The target is Pan44_44220, a bacterial protein of the UPF0102 family, and the sequence used here may cover just one domain. Its binding site combines helical surfaces, a short stretch of strand and neighboring loops, with charged side chains scattered among hydrophobic ones.

Target sequence: MNPRGWLTRLLGDEGERIAARHLKSKGYRILARQARSRLGEIDLIARDRDVIVFVEVKSRRDQREGSPAEAVDRRKQRKLTQLALGWLKTRRLLGHPARFDVIAIRWDADGKPDIKHEQSAFDAADLGQMY

Starting nanobody (VHH): QVQLQESGGGLVQAGGSLRLSCAASGTFDVVLKMGWYRQAPGKEREFVAAISVFGQINYADSVKGRFTISRDNAKNTVYLQMNSLKPEDTAVYYCAVEVLPPLDGPFENYWGQGTQVTVSS

In silico complex, binder last:
């Protein structure tokens, strides 16, 4: 692992732990972390009442560089949708209510995390191509 | 390939109701999203409503509160219950679906042939 990959993974692991704690404090139940498949990885999967929540965790330390809530671009949205479908299909849960959340974590200059939880951050299948 | 079977259009007086149906059949892994668009004469096709396999629902502002979209995942069928119809709702209504084909292919979009809805004064 090169030095940049190690540091990026360390920051991602801390961000994921902070996000999981945040979800638990809101009454969510964590179902899976870093759920891997051949197509990729989902950062967190949780349950909010009857709804399965697929969570993308975004973290960065520089306040000047944006990772805005809309930073999950269309390619990433499609990828997360495919990963979610695979996870649900394996468990015979296709058709179960689900959503995609983004948890953005920014560290200020003092190292304190600031958490922004955006529920339903994007539609599972953006129909813009159907317009 | 995917075939779409639309039904339920017709002529109705203002204030009336119609229910549109669209069934998808053919070769796919998942029908991800099902929805409706409409096109009035001389106008651009516009979005009406959509529902995803995850239960996410979107409506155009012009139909919120009057139209209700639903789907039956076992039958891969989408329904549009249209209540309190207005002459402005007169259009050809097109079923639209997005599918995930087998073997992790790219998402594919399909359109129905359209069904006429006419709302008289």
């Amino acid at each position: 692992m090169n030095p940049r990959g190690w540091l990026t993974r360390l920051l991602g692991d801390e961000g994921e732990r902070i996000a999981a704690r945040h979800l638990k404090s809101k009454g969510y139940r964590i179902l899976a972390r870093q759920a891997r498949s051949r197509l990729g990885e989902i950062d967190l999967i949780a349950r909010d009442r009857d709804v399965i929540v697929f969570v993308e965790v975004k973290s960065r330390r520089d306040q000047r560089e944006g990772s805005p809530a809309e930073a999950v671009d269309r390619r990433k949205q499609r990828k997360l949708t495919q990963l979610a479908l695979g996870w649900l299909k394996t468990r015979r849960l296709l058709g179960h209510p689900a959503r995609f959340d983004v948890i953005a974590i920014r560290w200020d200059a003092d190292g304190k995390p600031d958490i922004k939880h955006e529920q339903s951050a994007f539609d599972a299948a953006d129909l813009g191509q159907m317009y | 390939q995917v075939q779409l079977q639309e039904s339920g259009g017709g002529l109705v007086q203002a204030g009336g109701s119609l229910r549109l149906s669209c069934a998808a059949s053919g070769t796919f892994d998942v029908v991800l999203k099902m929805g409706w668009y409409r096109q009035a004469p001389g106008k651009e096709r516009e979005f009406v409503a959509a529902i995803s396999v995850f239960g996410q629902i979107n409506y155009a502002d012009s139909v919120k509160g009057r139209f209700t979209i639903s789907r039956d995942n076992a039958k891969n069928t989408v329904y549009l219950q249209m209540n309190s119809l207005k002459p402005e709702d007169t259009a050809v209504y097109y079923c639209a679906v997005e599918v995930l084909p087998p073997l992790d292919g790219p998402f594919e979009n399909y359109w129905g042939q359209g069904t006429q809805v006419t709302v008289s004064s």

Every structure and every effect on binding described here is computed rather than measured. Residues are numbered sequentially along each chain, without an antibody numbering scheme.

In the starting model, all three nanobody CDR loops reach the target, and framework residues Y37, F47 and W111 meet its C-terminal end. Each mutant is built on, and compared with, the best design so far, called the template.

## Mutant 1: D29W

D29 in CDR1 forms a salt bridge with target K89, and D29W replaces it with a bulky aromatic. The mutant ranks far lower, with no reliable model of the complex. Tryptophan cannot supply the negative charge and may also be hard to accommodate.

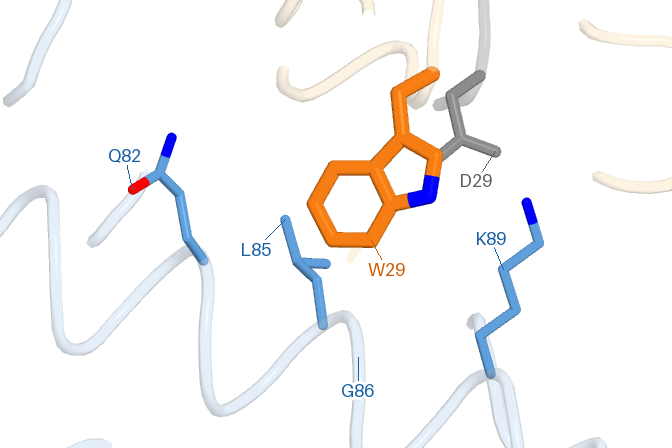
D29W near target L85 and K89, with the old side chain gray, the new one orange and target residues blue. Dashes in these pictures mark polar contacts in a single prediction; the text follows the consensus of the predictions, so the two can differ.

## Mutant 2: L103S, N109V

Both mutations fall in CDR3, where L103 has no consistent partner and N109 rests against target M130. The pair is predicted to bind worse. V109 still meets M130, but binder K33 and Y37 lose their packing against target L127 and Y131, respectively. Either mutation could be behind those losses.

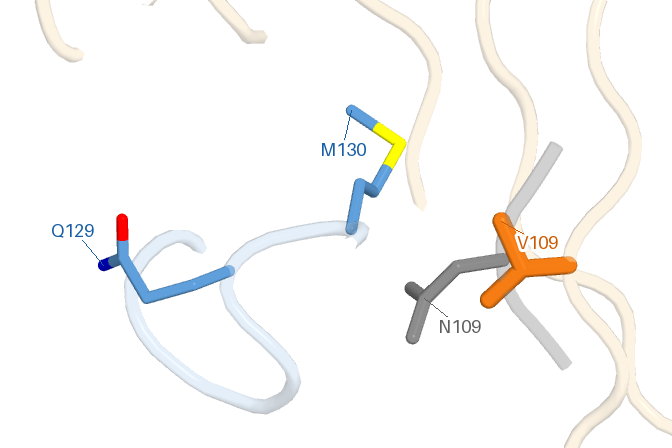
N109V beside target Q129 and M130.

## Mutant 3: D104N

D104N removes the charge from a CDR3 residue that only grazes target L39. The modelled interaction gets weaker. N104 brushes target L39 and Q82, binder Q56 gains a hydrogen bond to target D123, and binder Y37 stops packing against target Y131. The charge may matter, but these contacts offer no clear explanation.

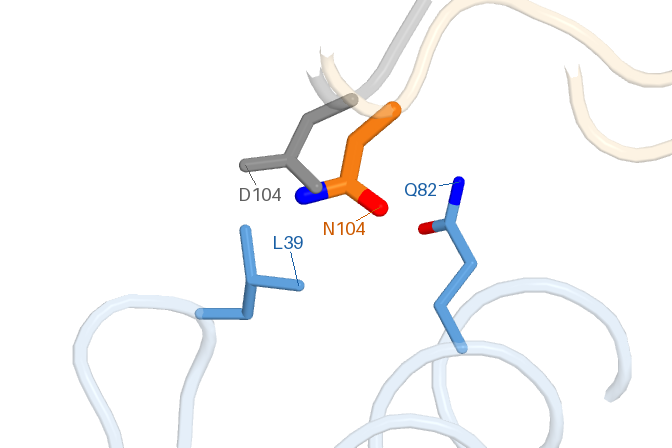
D104N with target L39 and Q82.

## Mutant 4: K33R, F54L, D104A, F107V

In CDR1, K33 forms a salt bridge with target D123 and touches A125 and L127. In CDR2, F54 nestles among target L85, L88, A98, F100 and A124. In CDR3, D104 skims target L39, while F107 lies against target R78, T81 and Q82.

Changing all four is predicted to destabilize the complex severely, and no trustworthy binding arrangement emerges. Shrinking two aromatics plausibly costs packing, though the effects cannot be separated.

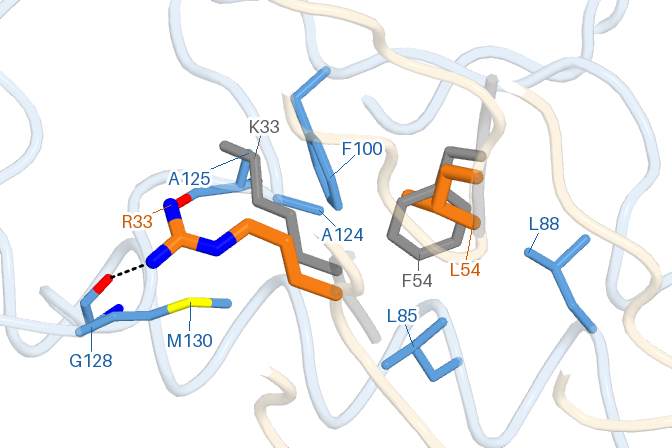
F54L and K33R among target L85, L88, F100, A124 and A125.

## Mutant 5: G55V, N109V

Valines replace G55 in CDR2, which makes no lasting contact, and N109, which touches target M130. This mutant is expected to be a stronger binder and becomes the template.

V55 now leans on target P97, V109 stays against M130, and binder V30 reaches target L85, although Y37 again loses its packing with target Y131. Covering a proline ring with valine is a plausible hydrophobic gain, but neither mutation is tested alone.

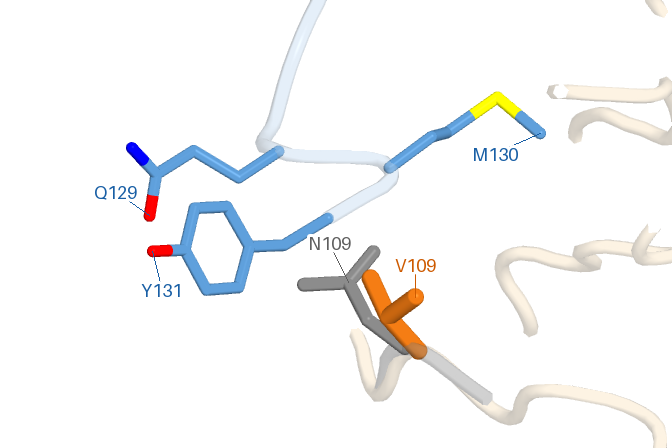
N109V alongside target Q129, M130 and Y131.

## Mutant 6: G35N, F54T, N58D, D104E

In the new template, F54's pocket also includes target T81 and A84, and D104 forms a salt bridge with target R38. N58 in CDR2 hydrogen-bonds to target D123, while G35 in CDR1 has no regular partner.

With these four mutated, the design ranks much lower and cannot be placed on the target with confidence. Threonine may underfill the pocket, and D58 may repel target D123.

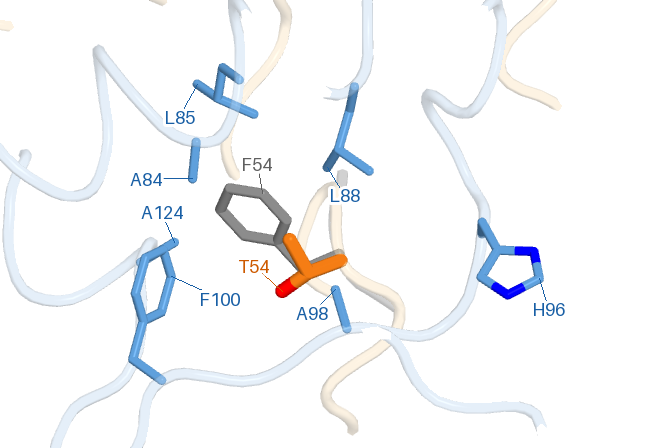
F54T amid target A84, L85, L88, A98 and F100.

## Mutant 7: S52L

S52L enlarges a small CDR2 residue that sits against target A124 and A125. Predicted binding is far worse, and the nanobody's position becomes uncertain. Serine probably fits a tight space beside the two alanines, where leucine would push the surfaces apart.

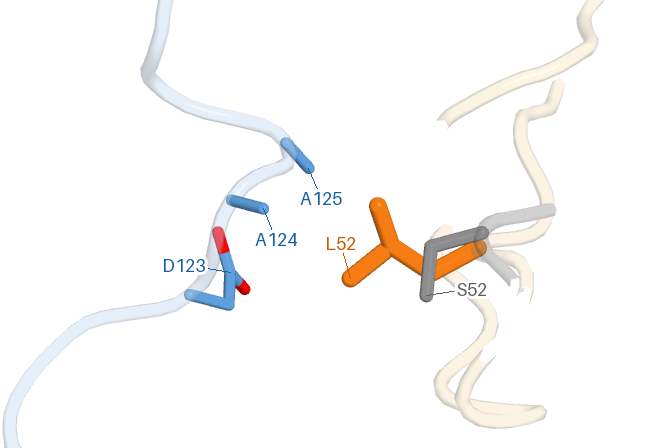
S52L next to target D123, A124 and A125.

## Mutant 8: F54L, V55I, L100Y, V109P

The CDR2 mutations alter F54 in its pocket and V55 on target P97. The CDR3 mutations alter L100 and V109, which touch target Q82 and M130. The modelled interaction gets much weaker, leaving no dependable contacts to inspect. The lost aromatic ring at 54 and a backbone-restricting proline at 109 are both suspects.

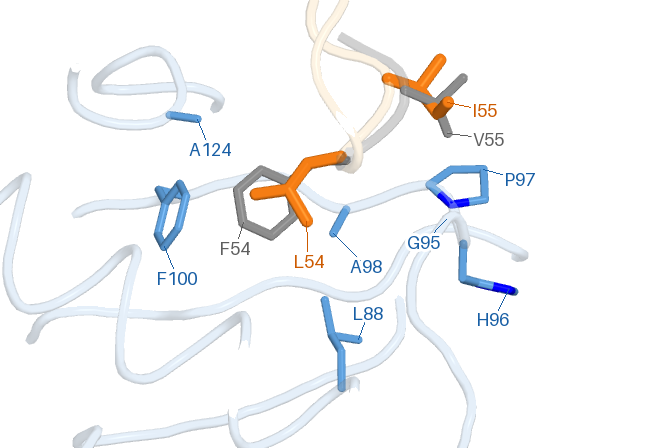
F54L and V55I near target L88, P97, A98 and F100.

## Mutant 9: V53T, F54S

Two adjacent CDR2 residues turn polar: V53, which lightly touches target L85, L94, G95 and H96, and the pocket residue F54. The result is expected to be a far weaker binder, with no convincing docked structure. Small hydroxyl side chains are probably a poor match for this largely nonpolar patch.

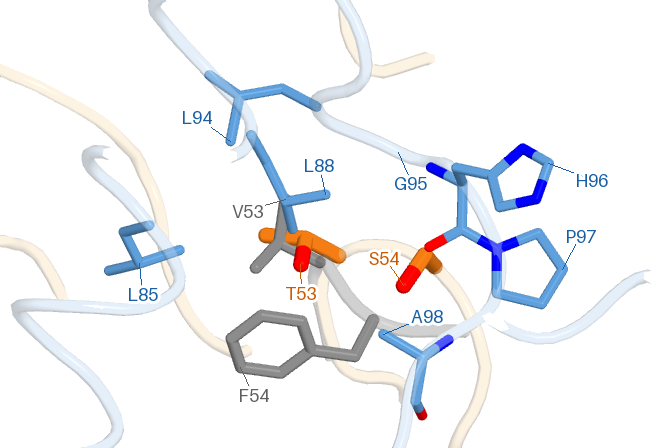
F54S and V53T, laid onto the template's pose, by target L85, L88, L94 and A98.

## Mutant 10: D29E, L32G, D104S, G105K

Binder D29 and D104 pair with target K89 and R38, respectively. L32 rests on target T81, and G105 just reaches target Q82. Together the mutations send the design far down the ranking, and its binding mode is unresolved. Removing an acid and adding a lysine near target R38 may be unfavorable, but the CDR1 changes could also contribute.

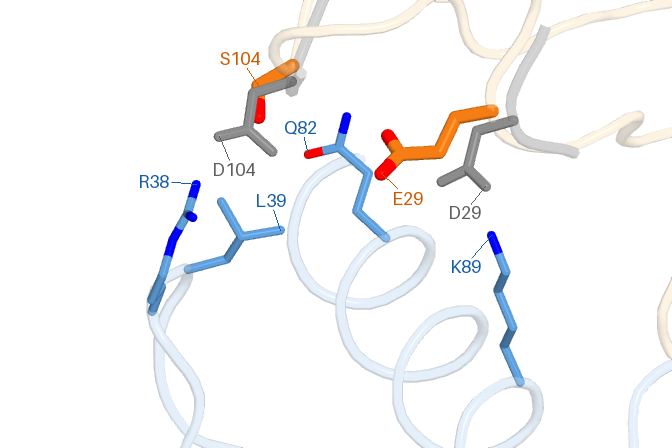
D29E and D104S with target R38, L39, Q82 and K89.

## Mutant 11: V30M, V55Q, N58D, L100M

V30, V55 and L100 lie against target L85, P97 and Q82, respectively, and N58 hydrogen-bonds to target D123. This combination is predicted to bind much worse, and the model settles on no credible complex. As in mutant 6, N58D could set one acid against another, while the longer side chains at 30 and 55 may fit poorly.

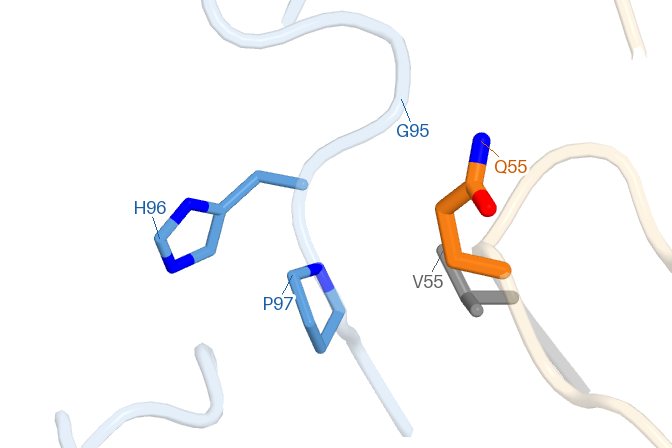
V55Q beside target G95, H96 and P97.

## Mutant 12: L32V

L32V trims one carbon from the CDR1 side chain that rests on target T81. It is predicted to stabilize the complex, so it joins G55V and N109V in the template.

V32 itself only brushes target T81 and L85. Binder K33 gains a hydrogen bond to the backbone of target A125, and F107 reaches target L127, while V30 and K33 give up some packing. The smaller residue may let its neighbors settle more favorably.

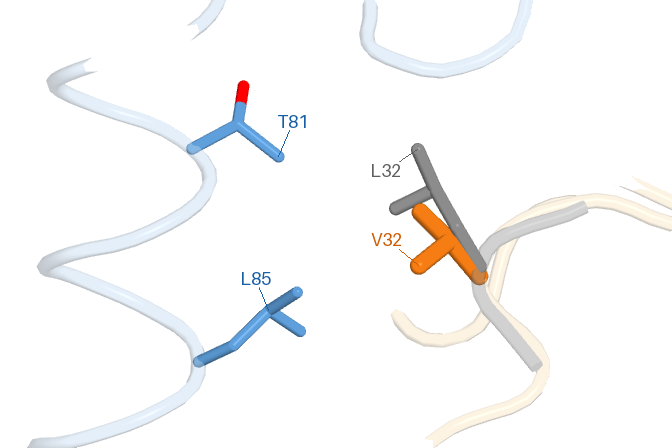
L32V facing target T81 and L85.

## Mutant 13: S52E, F54Y, V55I, F107S

In this template, S52 grazes target A124 and A125, F54 fills its pocket, V55 covers target P97, and F107 touches target T81, Q82 and L127. The mutant ranks far lower and has no reliable placement. Glutamate may crowd position 52, as leucine seemed to, while tyrosine would bring a hydroxyl into a nonpolar pocket and S107 would offer little packing.

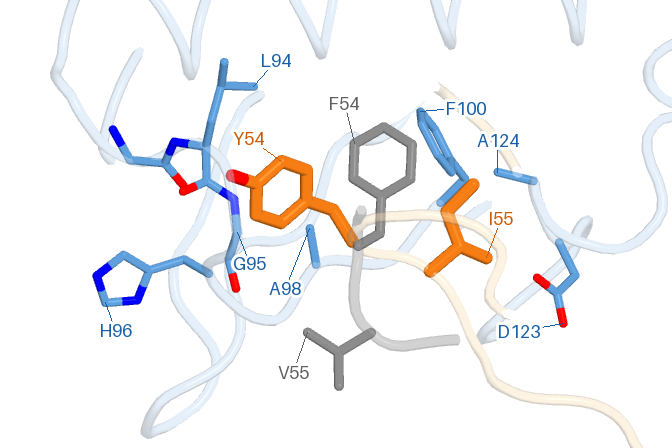
F54Y and V55I, superposed on the template's pose, near target H96, A98, F100 and A124.

## Mutant 14: D29Y, K33Q, F54Q, N58L

Besides F54 in the pocket, this mutant changes three residues with polar links: D29 to target K89, K33 to the backbone of target A125, and N58 to target D123. A much weaker binder is predicted, with a structure too uncertain to read. Disturbing so many contacts at once probably leaves too little to hold the nanobody in place.

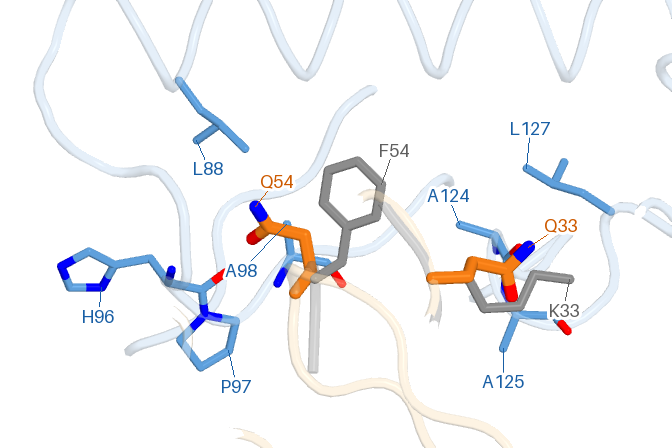
F54Q and K33Q, laid onto the template's pose, with target L88, A98, A125 and L127.

## Mutant 15: F54V

Here F54 changes alone. Its ring touches target T81, A84, L85, L88, A98, F100 and A124, and its backbone hydrogen-bonds to that of A98. With valine, the modelled interaction gets weaker.

V54 keeps the backbone bond but packs only against target A98, and a new backbone bond from V53 to target G95 does not make up the difference. Valine appears too short to fill the pocket. The drop is smaller than in the combined F54 mutants, so losing the ring may not fully explain those.

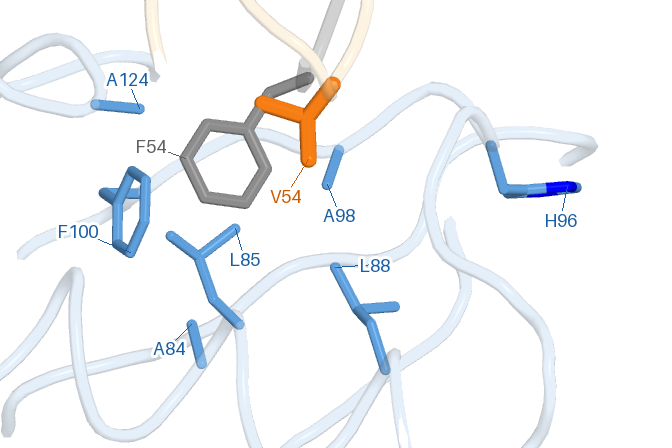
F54V surrounded by target A84, L85, L88, A98, F100 and A124.

## Mutant 16: K33L, P101L, P102S, L103S

K33 hydrogen-bonds to the backbone of target A125 and lies against A125 and M130. The three CDR3 residues have no persistent target contacts. This mutant ranks higher, and all four mutations enter the template.

L33 tucks against target A124, A125 and L127, a nonpolar surface suited to leucine. S103 hydrogen-bonds to target R38, and D104 adds a backbone hydrogen bond to target Q82, though D104 and F107 lose some packing. Removing two prolines may let the loop adjust. No mutation can take sole credit, and L103S also appeared in the lower-ranked mutant 2.

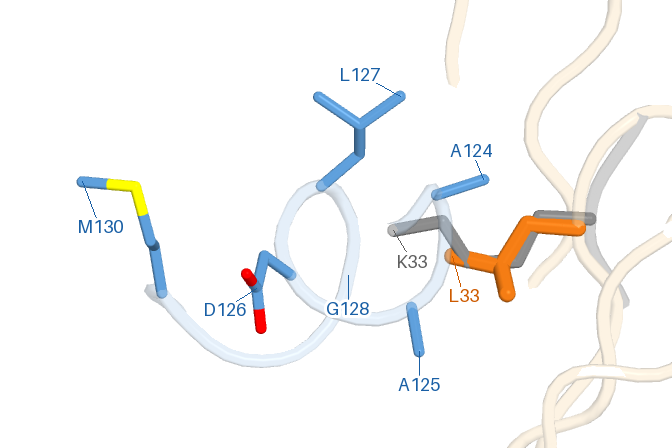
K33L against target A124, A125, L127 and M130.

## Mutant 17: L33M

L33M puts a more flexible hydrophobic residue where leucine meets target A124, A125 and L127. Predicted binding is essentially unchanged, and the template keeps leucine. M33 retains the contacts with target A125 and L127, suggesting that this patch accepts more than one nonpolar shape.

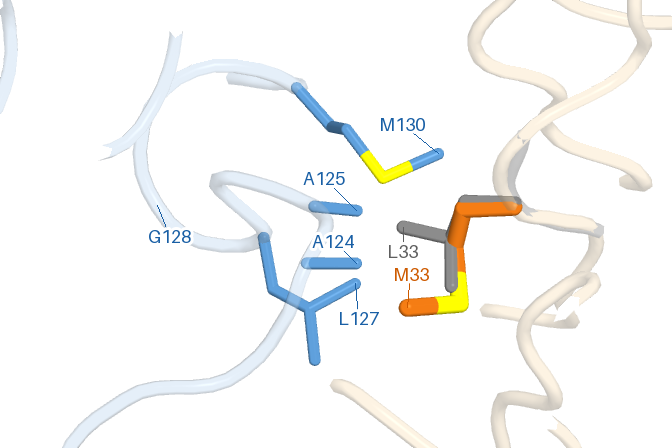
L33M near target A124, A125 and L127.

## Mutant 18: V30L

V30L lengthens a CDR1 residue that only skims target L85 and L94. The change is predicted to destabilize the complex greatly, so valine stays. L30 packs against both target leucines, while binder Y37 loses its hydrogen bond to the backbone of target G128. The extra bulk may shift the nanobody, but the contacts do not readily explain so large a drop.

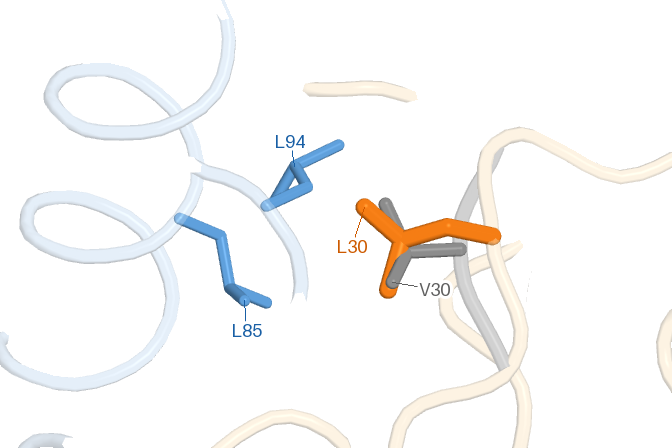
V30L with target L85 and L94.

## The resulting design

The best design is mutant 16, which carries L32V, K33L, G55V, P101L, P102S, L103S and N109V. It ranks far above the starting nanobody, and its interface is predicted with confidence.

Final sequence: QVQLQESGGGLVQAGGSLRLSCAASGTFDVVVLMGWYRQAPGKEREFVAAISVFVQINYADSVKGRFTISRDNAKNTVYLQMNSLKPEDTAVYYCAVEVLLSSDGPFEVYWGQGTQVTVSS

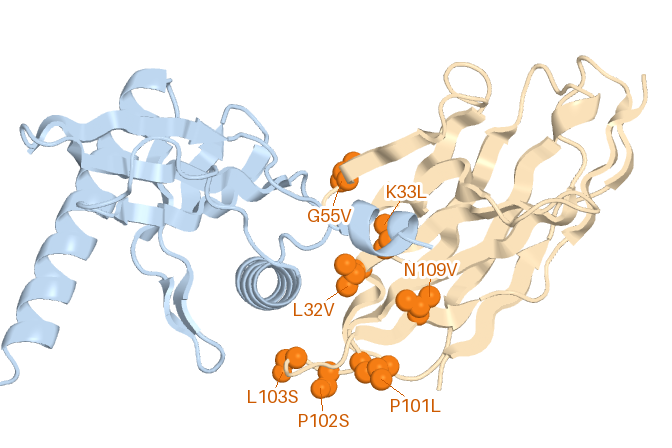
The whole final complex, with the target pale blue, the binder pale orange and side chains that differ from the start as orange spheres.

## What this target wants

The predictions favor a hydrophobic center built around phenylalanine at binder position 54, with its ring among target L85, L88, F100 and their neighbors and its backbone bonded to target A98. The best-ranked designs add valine at 55 over target P97, and leucine or methionine at 33 against target A125 and L127. F107 covers target R78, T81 and Q82, though its contribution is never isolated.

Around that center, the favored model matches basic target residues with acidic or polar partners: binder D29 with target K89, binder E98 with target R78, and binder S103 and D104 with target R38. Framework residues Y37, R45 and W111 hold the target's C-terminal end.

The predictions argue against shrinking F54, replacing D29 with a bulky aromatic or neutralizing D104. They also favor compact side chains at positions 30, 32 and 52, where valine, valine and serine, respectively, each rank above leucine.